Client: The target is a thioesterase domain-containing protein from Pseudomonadota.

Target sequence: MDDDLDARIRSGQALSESMGNFRVTGWDAQRKVASATFTVRREYCHTNGTIAQGGFITAWLDAAMAHAVIHDTGHTQTVFSLEIKVSFYEKVGPGEGTVEGRVIRRGKRIAFMEAALYNANGQLAAEATSTGILAPL

Starting nanobody, numbered sequentially along the chain: QVQLVESGGGLVQAGGSLRLSCAASGFDVSRYDMAWFRRAPGKEREFVAAIRRAFREIFYTDSVKGRFTISRDHAKNTVSLQMNSLRPEDTAVYYCATILAGFGALYWGQGTRVTVSA

Predicted structure:
Amino acid sequence: MDDDLDARIRSGQALSESMGNFRVTGWDAQRKVASATFTVRREYCHTNGTIAQGGFITAWLDAAMAHAVIHDTGHTQTVFSLEIKVSFYEKVGPGEGTVEGRVIRRGKRIAFMEAALYNANGQLAAEATSTGILAPL
Amino acid sequence: QVQLVESGGGLVQAGGSLRLSCAASGFDVSRYDMAWFRRAPGKEREFVAAIRRAFREIFYTDSVKGRFTISRDHAKNTVSLQMNSLRPEDTAVYYCATILAGFGALYWGQGTRVTVSA
Repeated sequence: MDDDLDARIRSGQALSESMGNFRVTGWDAQRKVASATFTVRREYCHTNGTIAQGGFITAWLDAAMAHAVIHDTGHTQTVFSLEIKVSFYEKVGPGEGTVEGRVIRRGKRIAFMEAALYNANGQLAAEATSTGILAPL
Repeated sequence: QVQLVESGGGLVQAGGSLRLSCAASGFDVSRYDMAWFRRAPGKEREFVAAIRRAFREIFYTDSVKGRFTISRDHAKNTVSLQMNSLRPEDTAVYYCATILAGFGALYWGQGTRVTVSA
């Protein structure tokens, strides 16, 4: 048990590091919002290292929504996405970004979530909605 | 060249209404969080209302809930504050504000004066 838990913790840390040091910075229980920061590294970008690839943007949005569910359940459950819809509004270049994930509604088995991502200039650059299945941690 | 210009202030009797407007130039209000603050005579500036694009969230300080409505007009690039059922304690200079750039700086307009007489 301790070895399996340690492996899961190390795997999660490695994933967060590979996603630009993704880090949850806050949880607002009244709004059901998790906040996080990340670094857009040049290797995530196309167009001569200037524009983050949409898959990375999706990954940051998805991580924020998952953390909102984890916090909302008191760290007893996680979520597996059934679908994620992303709208891209502005370019996301290298630098520091922020993302918020929100639980819209959570039943016993299903969570409805949304997320918003801000680029290094403070612009709302992307939004997402998602439906997911709740699962025990 | 970023600018926020408030208008619509004035003198009004208690129970009356005013509509404040904030015209933005140099940036798109629909991509930023926008807010109204006020400073009453002899007091510090206080939060009044905010409108966010993210999650379509709108916030009000408790003393104005149900009386004030914040809104955004994307075509005019403006943010408005509809103030109904005004009270003498609403007397203040009202400021429009936003956070621009990744450094978290607040940008303020010059303010518009609202005076509510008994």

Consultant: All structures and outcomes here come from computing and comparing models of the complex, not from measurement.

Client: What does E57N in the binder's CDR2 do?

Consultant: Predicted binding is much weaker than for the starting design, our baseline. E57 forms a salt bridge with target R31, whereas the N57 design cannot be placed reliably. Losing the negative charge is a plausible cause.

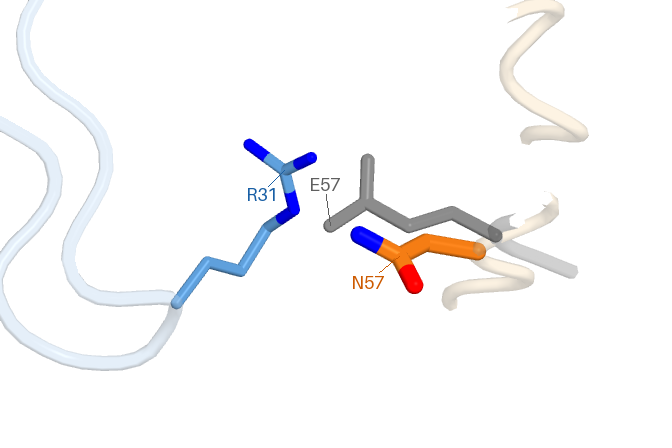
E57N beside target R31, with the old side chain gray, the new one orange and the target blue. Only one of the repeated predictions is pictured each time, with dashes for its possible hydrogen bonds; a bond that most other predictions lack is treated as absent in the text.

Client: And F55N, in the same loop?

Consultant: It underperforms badly in silico. F55 lies against target strand residues V33, E100, R102, E114, A115 and A116. With asparagine, the model finds no convincing arrangement, probably because a small polar group cannot cover that surface as the ring does.

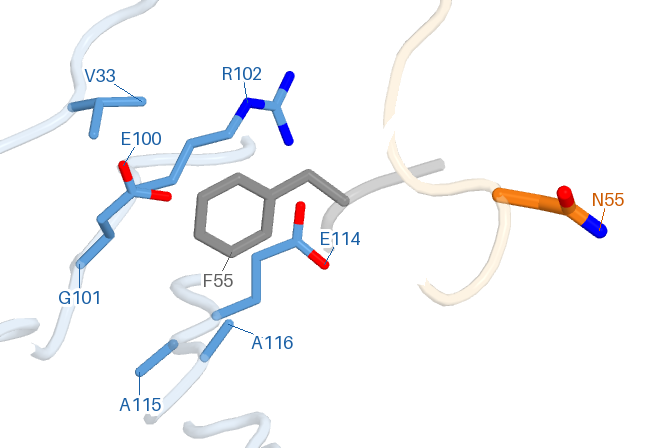
F55N laid onto the baseline pose, with target residues including V33, R102, E114 and A116.

Client: What about R31N+E57D, spanning CDR1 and CDR2?

Consultant: The pair is predicted to impair binding. In the baseline, binder R31 touches target Y89, pairs with E90's charge and forms a backbone hydrogen bond with L124, while binder E57 pairs with target R31. The new design's placement is uncertain. The lost positive charge, the shorter acid or both could be responsible.

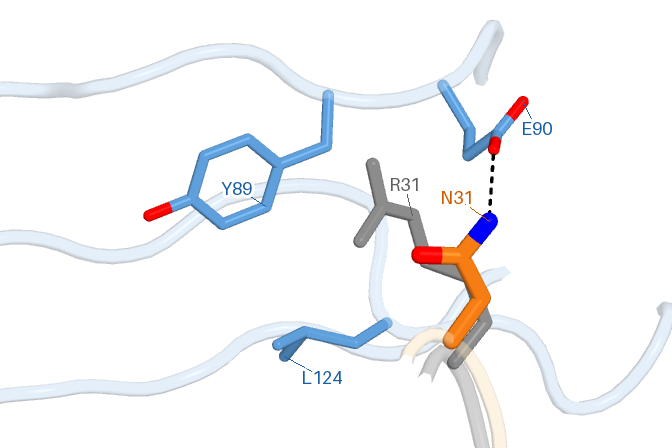
The R31N substitution with target Y89, E90 and L124.

Client: How does A54I in CDR2 fare?

Consultant: By the model, it is far less likely to bind. A54 only grazes target A116, Y118, L124 and E127, and isoleucine leaves no dependable pose. There may be too little room for a branched side chain.

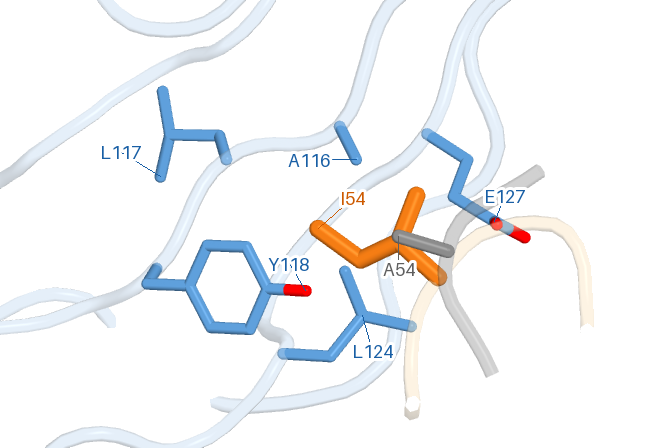
A54I laid onto the baseline pose, with target A116, L117, Y118, L124 and E127.

Client: What happens with L106H in CDR3?

Consultant: Predicted binding is stronger, and this design becomes the baseline. Neither leucine nor histidine holds a consistent target contact here. Binder A54 now rests against target Y118, but the contacts offer no direct explanation.

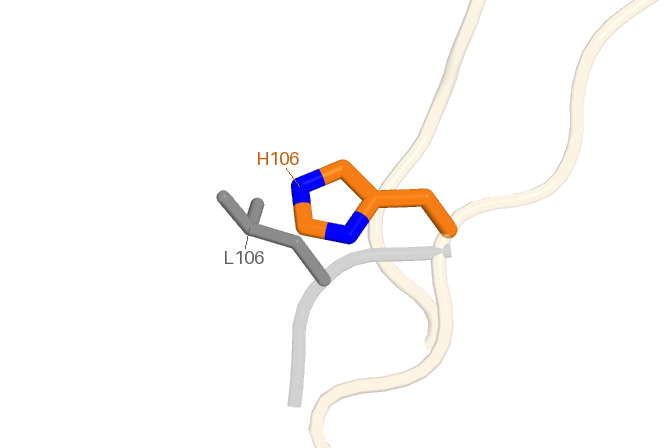
L106H, with no target residue near enough to draw.

Client: And R31K in the binder's CDR1?

Consultant: It underperforms the baseline in silico. Lysine keeps the salt bridge to target E90 and the backbone bond to L124, but loses arginine's packing against Y89 and L124. Binder D33 gains contact with target Y118. Arginine's broader tip may cover this patch better in this design.

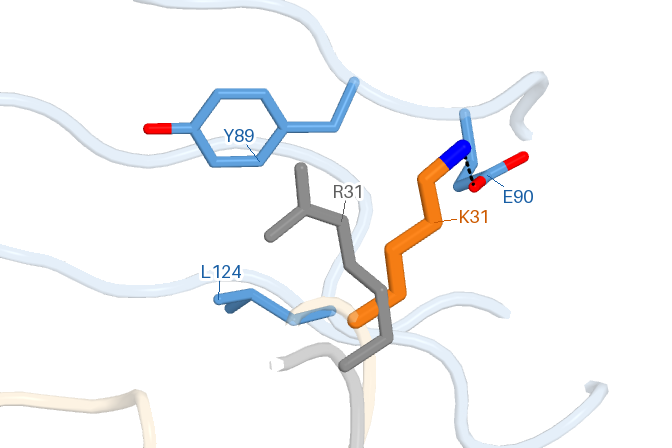
R31K with target Y89, E90 and L124.

Client: What does G104R in CDR3 do?

Consultant: It is predicted to improve binding greatly and is carried forward. Glycine has no lasting contact, and arginine merely brushes target N121 and G122. Elsewhere, binder Y32 hydrogen-bonds to target E90, and binder R53 gains a hydrogen bond to target Y89 and a salt bridge to E127. The backbone bond to target L124 goes, as does some packing on Q123 and Y118. The benefit may therefore be indirect.

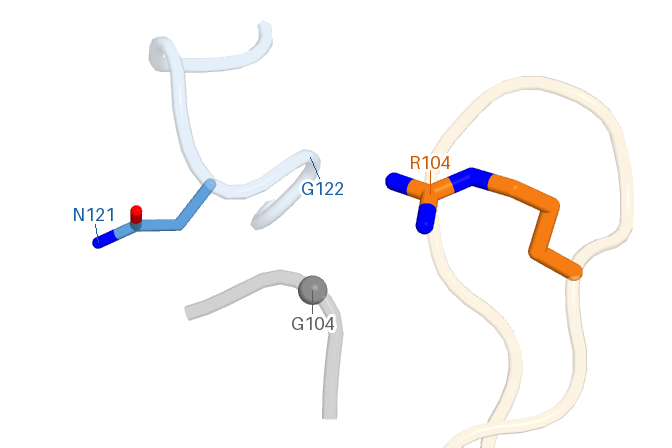
G104R with target N121 and G122, the old binder laid onto the new pose.

Client: How about L100V, also in CDR3?

Consultant: This design outperforms the baseline in silico and replaces it. Leucine contacts target G122 and Q123, whereas valine meets Y118 and G122 in a shifted pose. Binder R31 regains its backbone bond to target L124, and binder Y32 settles against target G122 and Q123, while the polar contacts that came with G104R disappear. The shorter side chain perhaps lets the loop seat better.

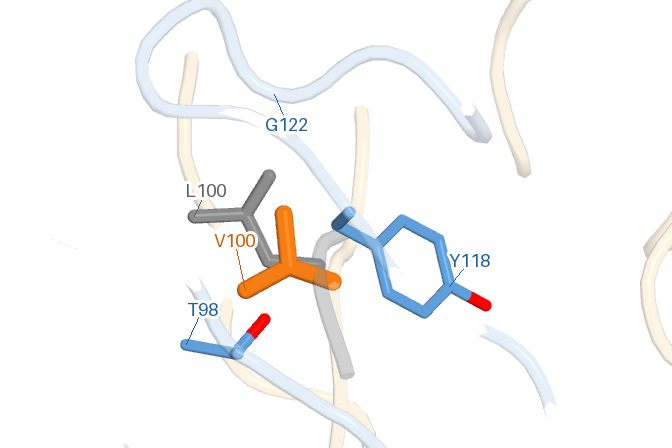
L100V with target T98, Y118 and G122, the old binder laid onto the new pose.

Client: And H106S in that loop?

Consultant: Predicted binding is much weaker. In this baseline H106 rests on target N121 and G122, contacts that serine loses. Backbone bonds to target T98 and E127 also go, and binder R56 pairs with target E114 but approaches the like-charged R102. Histidine may now help hold the whole pose.

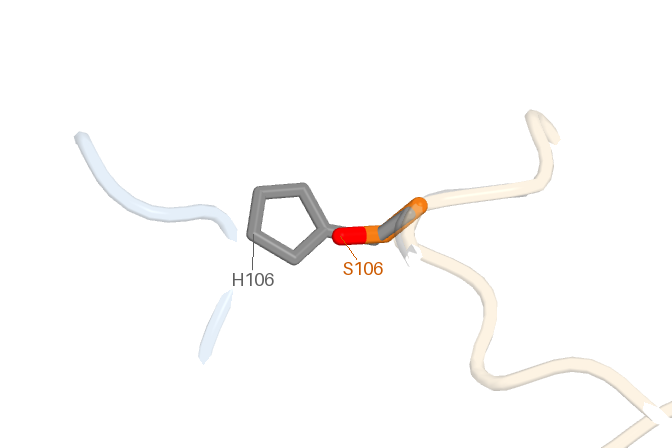
H106S, the old binder laid onto the new pose, with no target residue in drawing range.

Client: What does Y32G in CDR1 change?

Consultant: Predicted binding is about the same, so the baseline stays. Glycine gives up tyrosine's packing on target G122 and Q123, and the backbone bond to L124 is lost. Binder H106 gains a hydrogen bond to the target's A120 backbone, which may compensate.

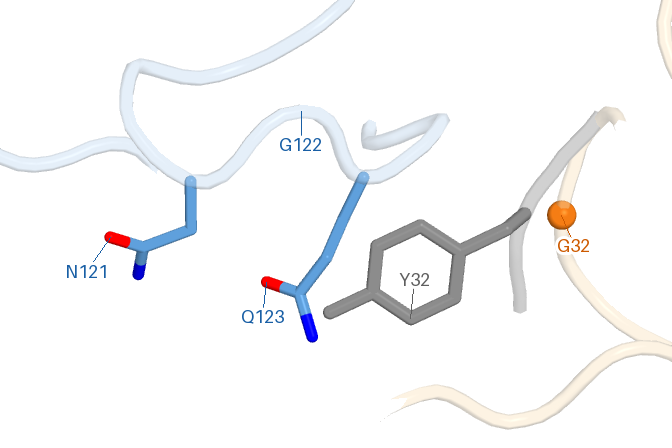
Y32G with target N121, G122 and Q123.

Client: How does H106T in CDR3 compare?

Consultant: It is less likely to bind than the baseline, by the model. Threonine, like serine, fails to keep histidine's contacts with target N121 and G122. A small hydroxyl side chain seems too short to replace the ring.

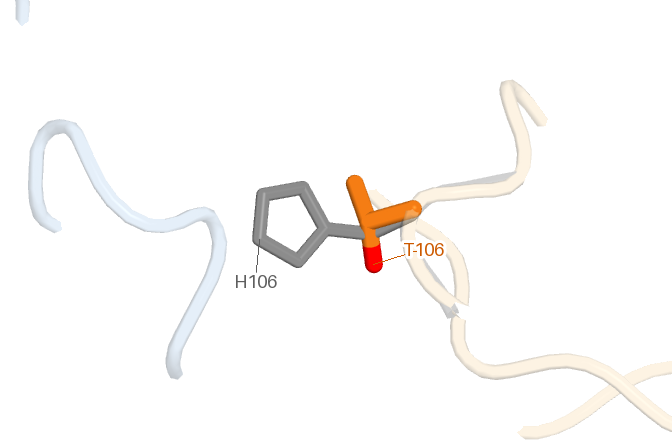
H106T, the old binder laid onto the new pose, with no target residue close enough to show.

Client: What about V29L+R31K in CDR1?

Consultant: Together they are predicted to improve binding, and both enter the baseline. Binder position 29 has no stable target contact before or after. K31 keeps arginine's salt bridge to target E90 and backbone bond to L124, and adds packing on E90. Binder H106 also bonds to the target's A120 backbone. R31K alone underperforms on an earlier baseline, but V29L is never tried alone, so neither can take the credit.

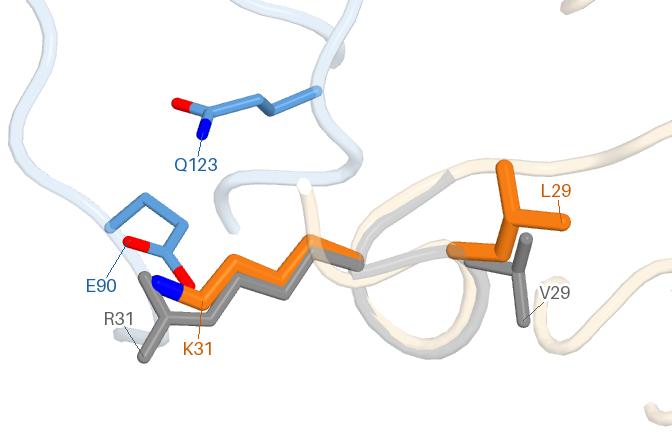
V29L+R31K with target E90 and Q123.

Client: And F103D in CDR3?

Consultant: It underperforms by a wide margin in silico. F103 lies against target R31, while aspartate makes no persistent contact despite its complementary charge. Binder A101 loses its hold on target T98 and V99, and binder A54 on target L124. The ring probably both covers the arginine and supports the loop.

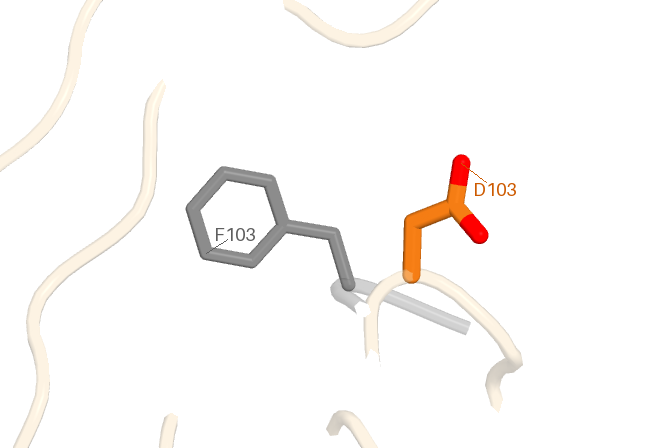
F103D, the old binder laid onto the new pose, with no target residue near enough to draw.

Client: What does F55L in CDR2 do?

Consultant: Predicted binding is weaker. Leucine keeps contact with target R102 and E114 and gains a backbone hydrogen bond to E127, but no longer covers E100, A115 or A116. Taken with F55N, this suggests that the patch favors a broad aromatic face over hydrophobicity alone.

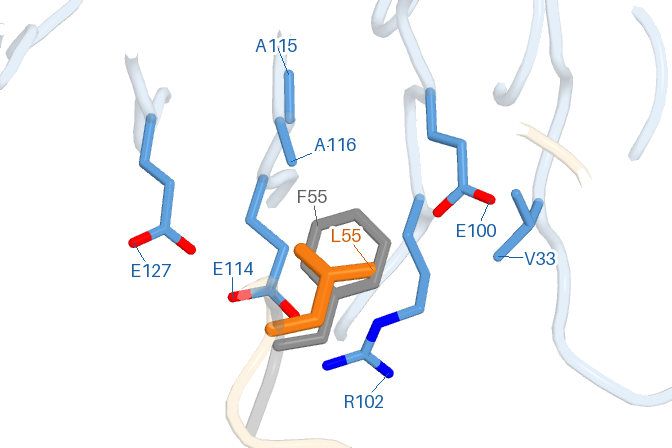
F55L with target residues including E100, R102, E114, A116 and E127.

Client: How about Y107M in CDR3?

Consultant: It performs on a par with the baseline in silico and is not kept. Tyrosine only skims target N121 and methionine makes no regular contact, so there seems little to lose.

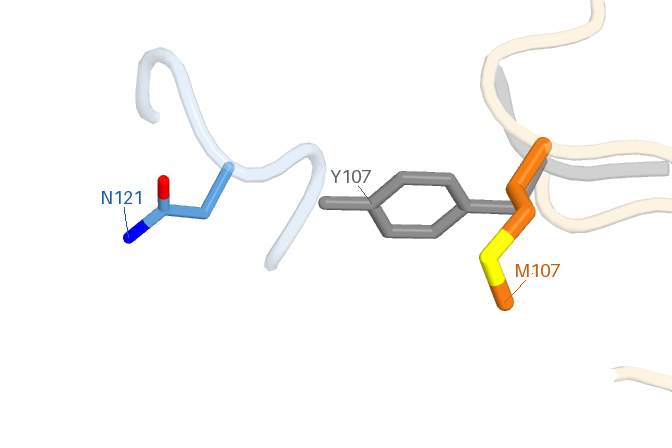
Y107M with target N121.

Client: And F27N in CDR1?

Consultant: Predicted binding is essentially unchanged, and F27 stays. Neither side chain engages the target consistently, which fits that outcome.

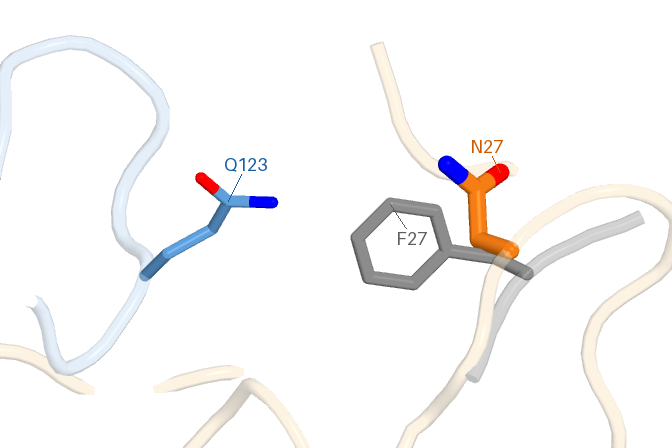
F27N with target Q123.

Client: What comes of reversing a CDR2 charge with R53E?

Consultant: By the model, it is about as likely to bind, and the baseline stands. R53 leans on target Y89 and L124, whereas glutamate only just reaches L124 and E127. The contacts do not explain why losing that packing costs so little.

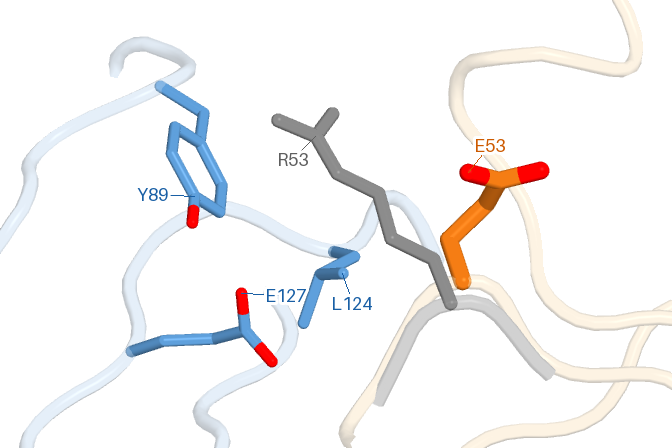
R53E with target Y89, L124 and E127.

Client: And A54H+E57M in the same loop?

Consultant: The pair is predicted to impair binding severely. Where A54 touches target L124, histidine also reaches A116 and hydrogen-bonds to E127, but binder F55 loses target A116. Methionine gives up the salt bridge to target R31 and only grazes R102. Crowding and lost charge would echo A54I and E57N, though their shares cannot be separated here.

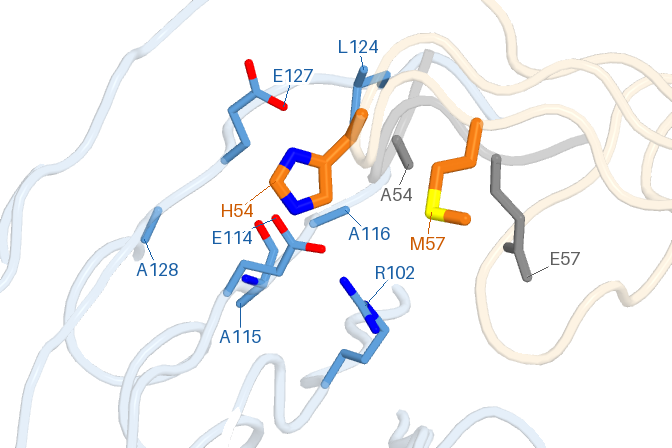
A54H+E57M with target residues including R102, A116, L124 and E127.

Client: Which design ranks highest overall?

Consultant: The one carrying V29L+R31K+L100V+G104R+L106H, whose predicted binding is much stronger than the starting design's and whose interface is modelled with confidence.

Its sequence: QVQLVESGGGLVQAGGSLRLSCAASGFDLSKYDMAWFRRAPGKEREFVAAIRRAFREIFYTDSVKGRFTISRDHAKNTVSLQMNSLRPEDTAVYYCATIVAGFRAHYWGQGTRVTVSA

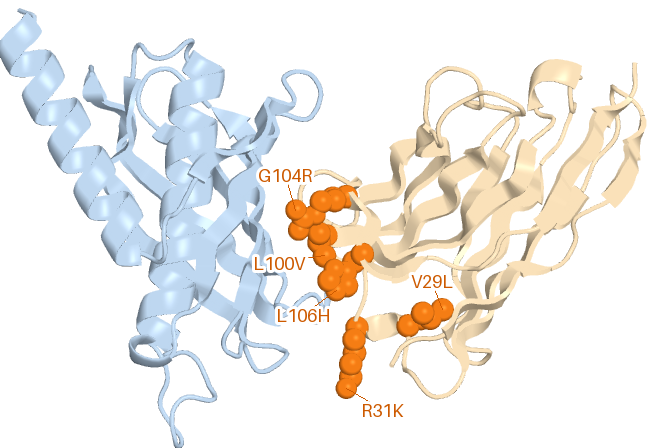
The whole final complex, target pale blue and binder pale orange, with side chains that differ from the start as orange spheres.

Client: What does this target want from a binder?

Consultant: In CDR2, the predictions favor an aromatic F55 across the target strands around R102 and A116, a small residue at binder position 54, and an acidic E57 facing target R31. Binder F59 and F103 also lie against that arginine, while binder R52 bonds to target E100 and Y118.

In CDR3, they favor a compact V100 against target Y118 and G122, an aromatic ring at binder position 103, and H106 against the target loop from A120 to G122. The backbone of binder A101 and G102 bonds to target T98 and E100. Arginine is preferred to glycine at binder position 104, despite little direct contact.

In CDR1, they favor a positive charge at position 31 facing target E90, with lysine coming out ahead only in the design that also has L29. Binder positions 27, 32, 53 and 107 each tolerate the substitution tried. The predictions argue against bulk at 54, removing the charge at 57, replacing the rings at 55 or 103, and small hydroxyl side chains at 106.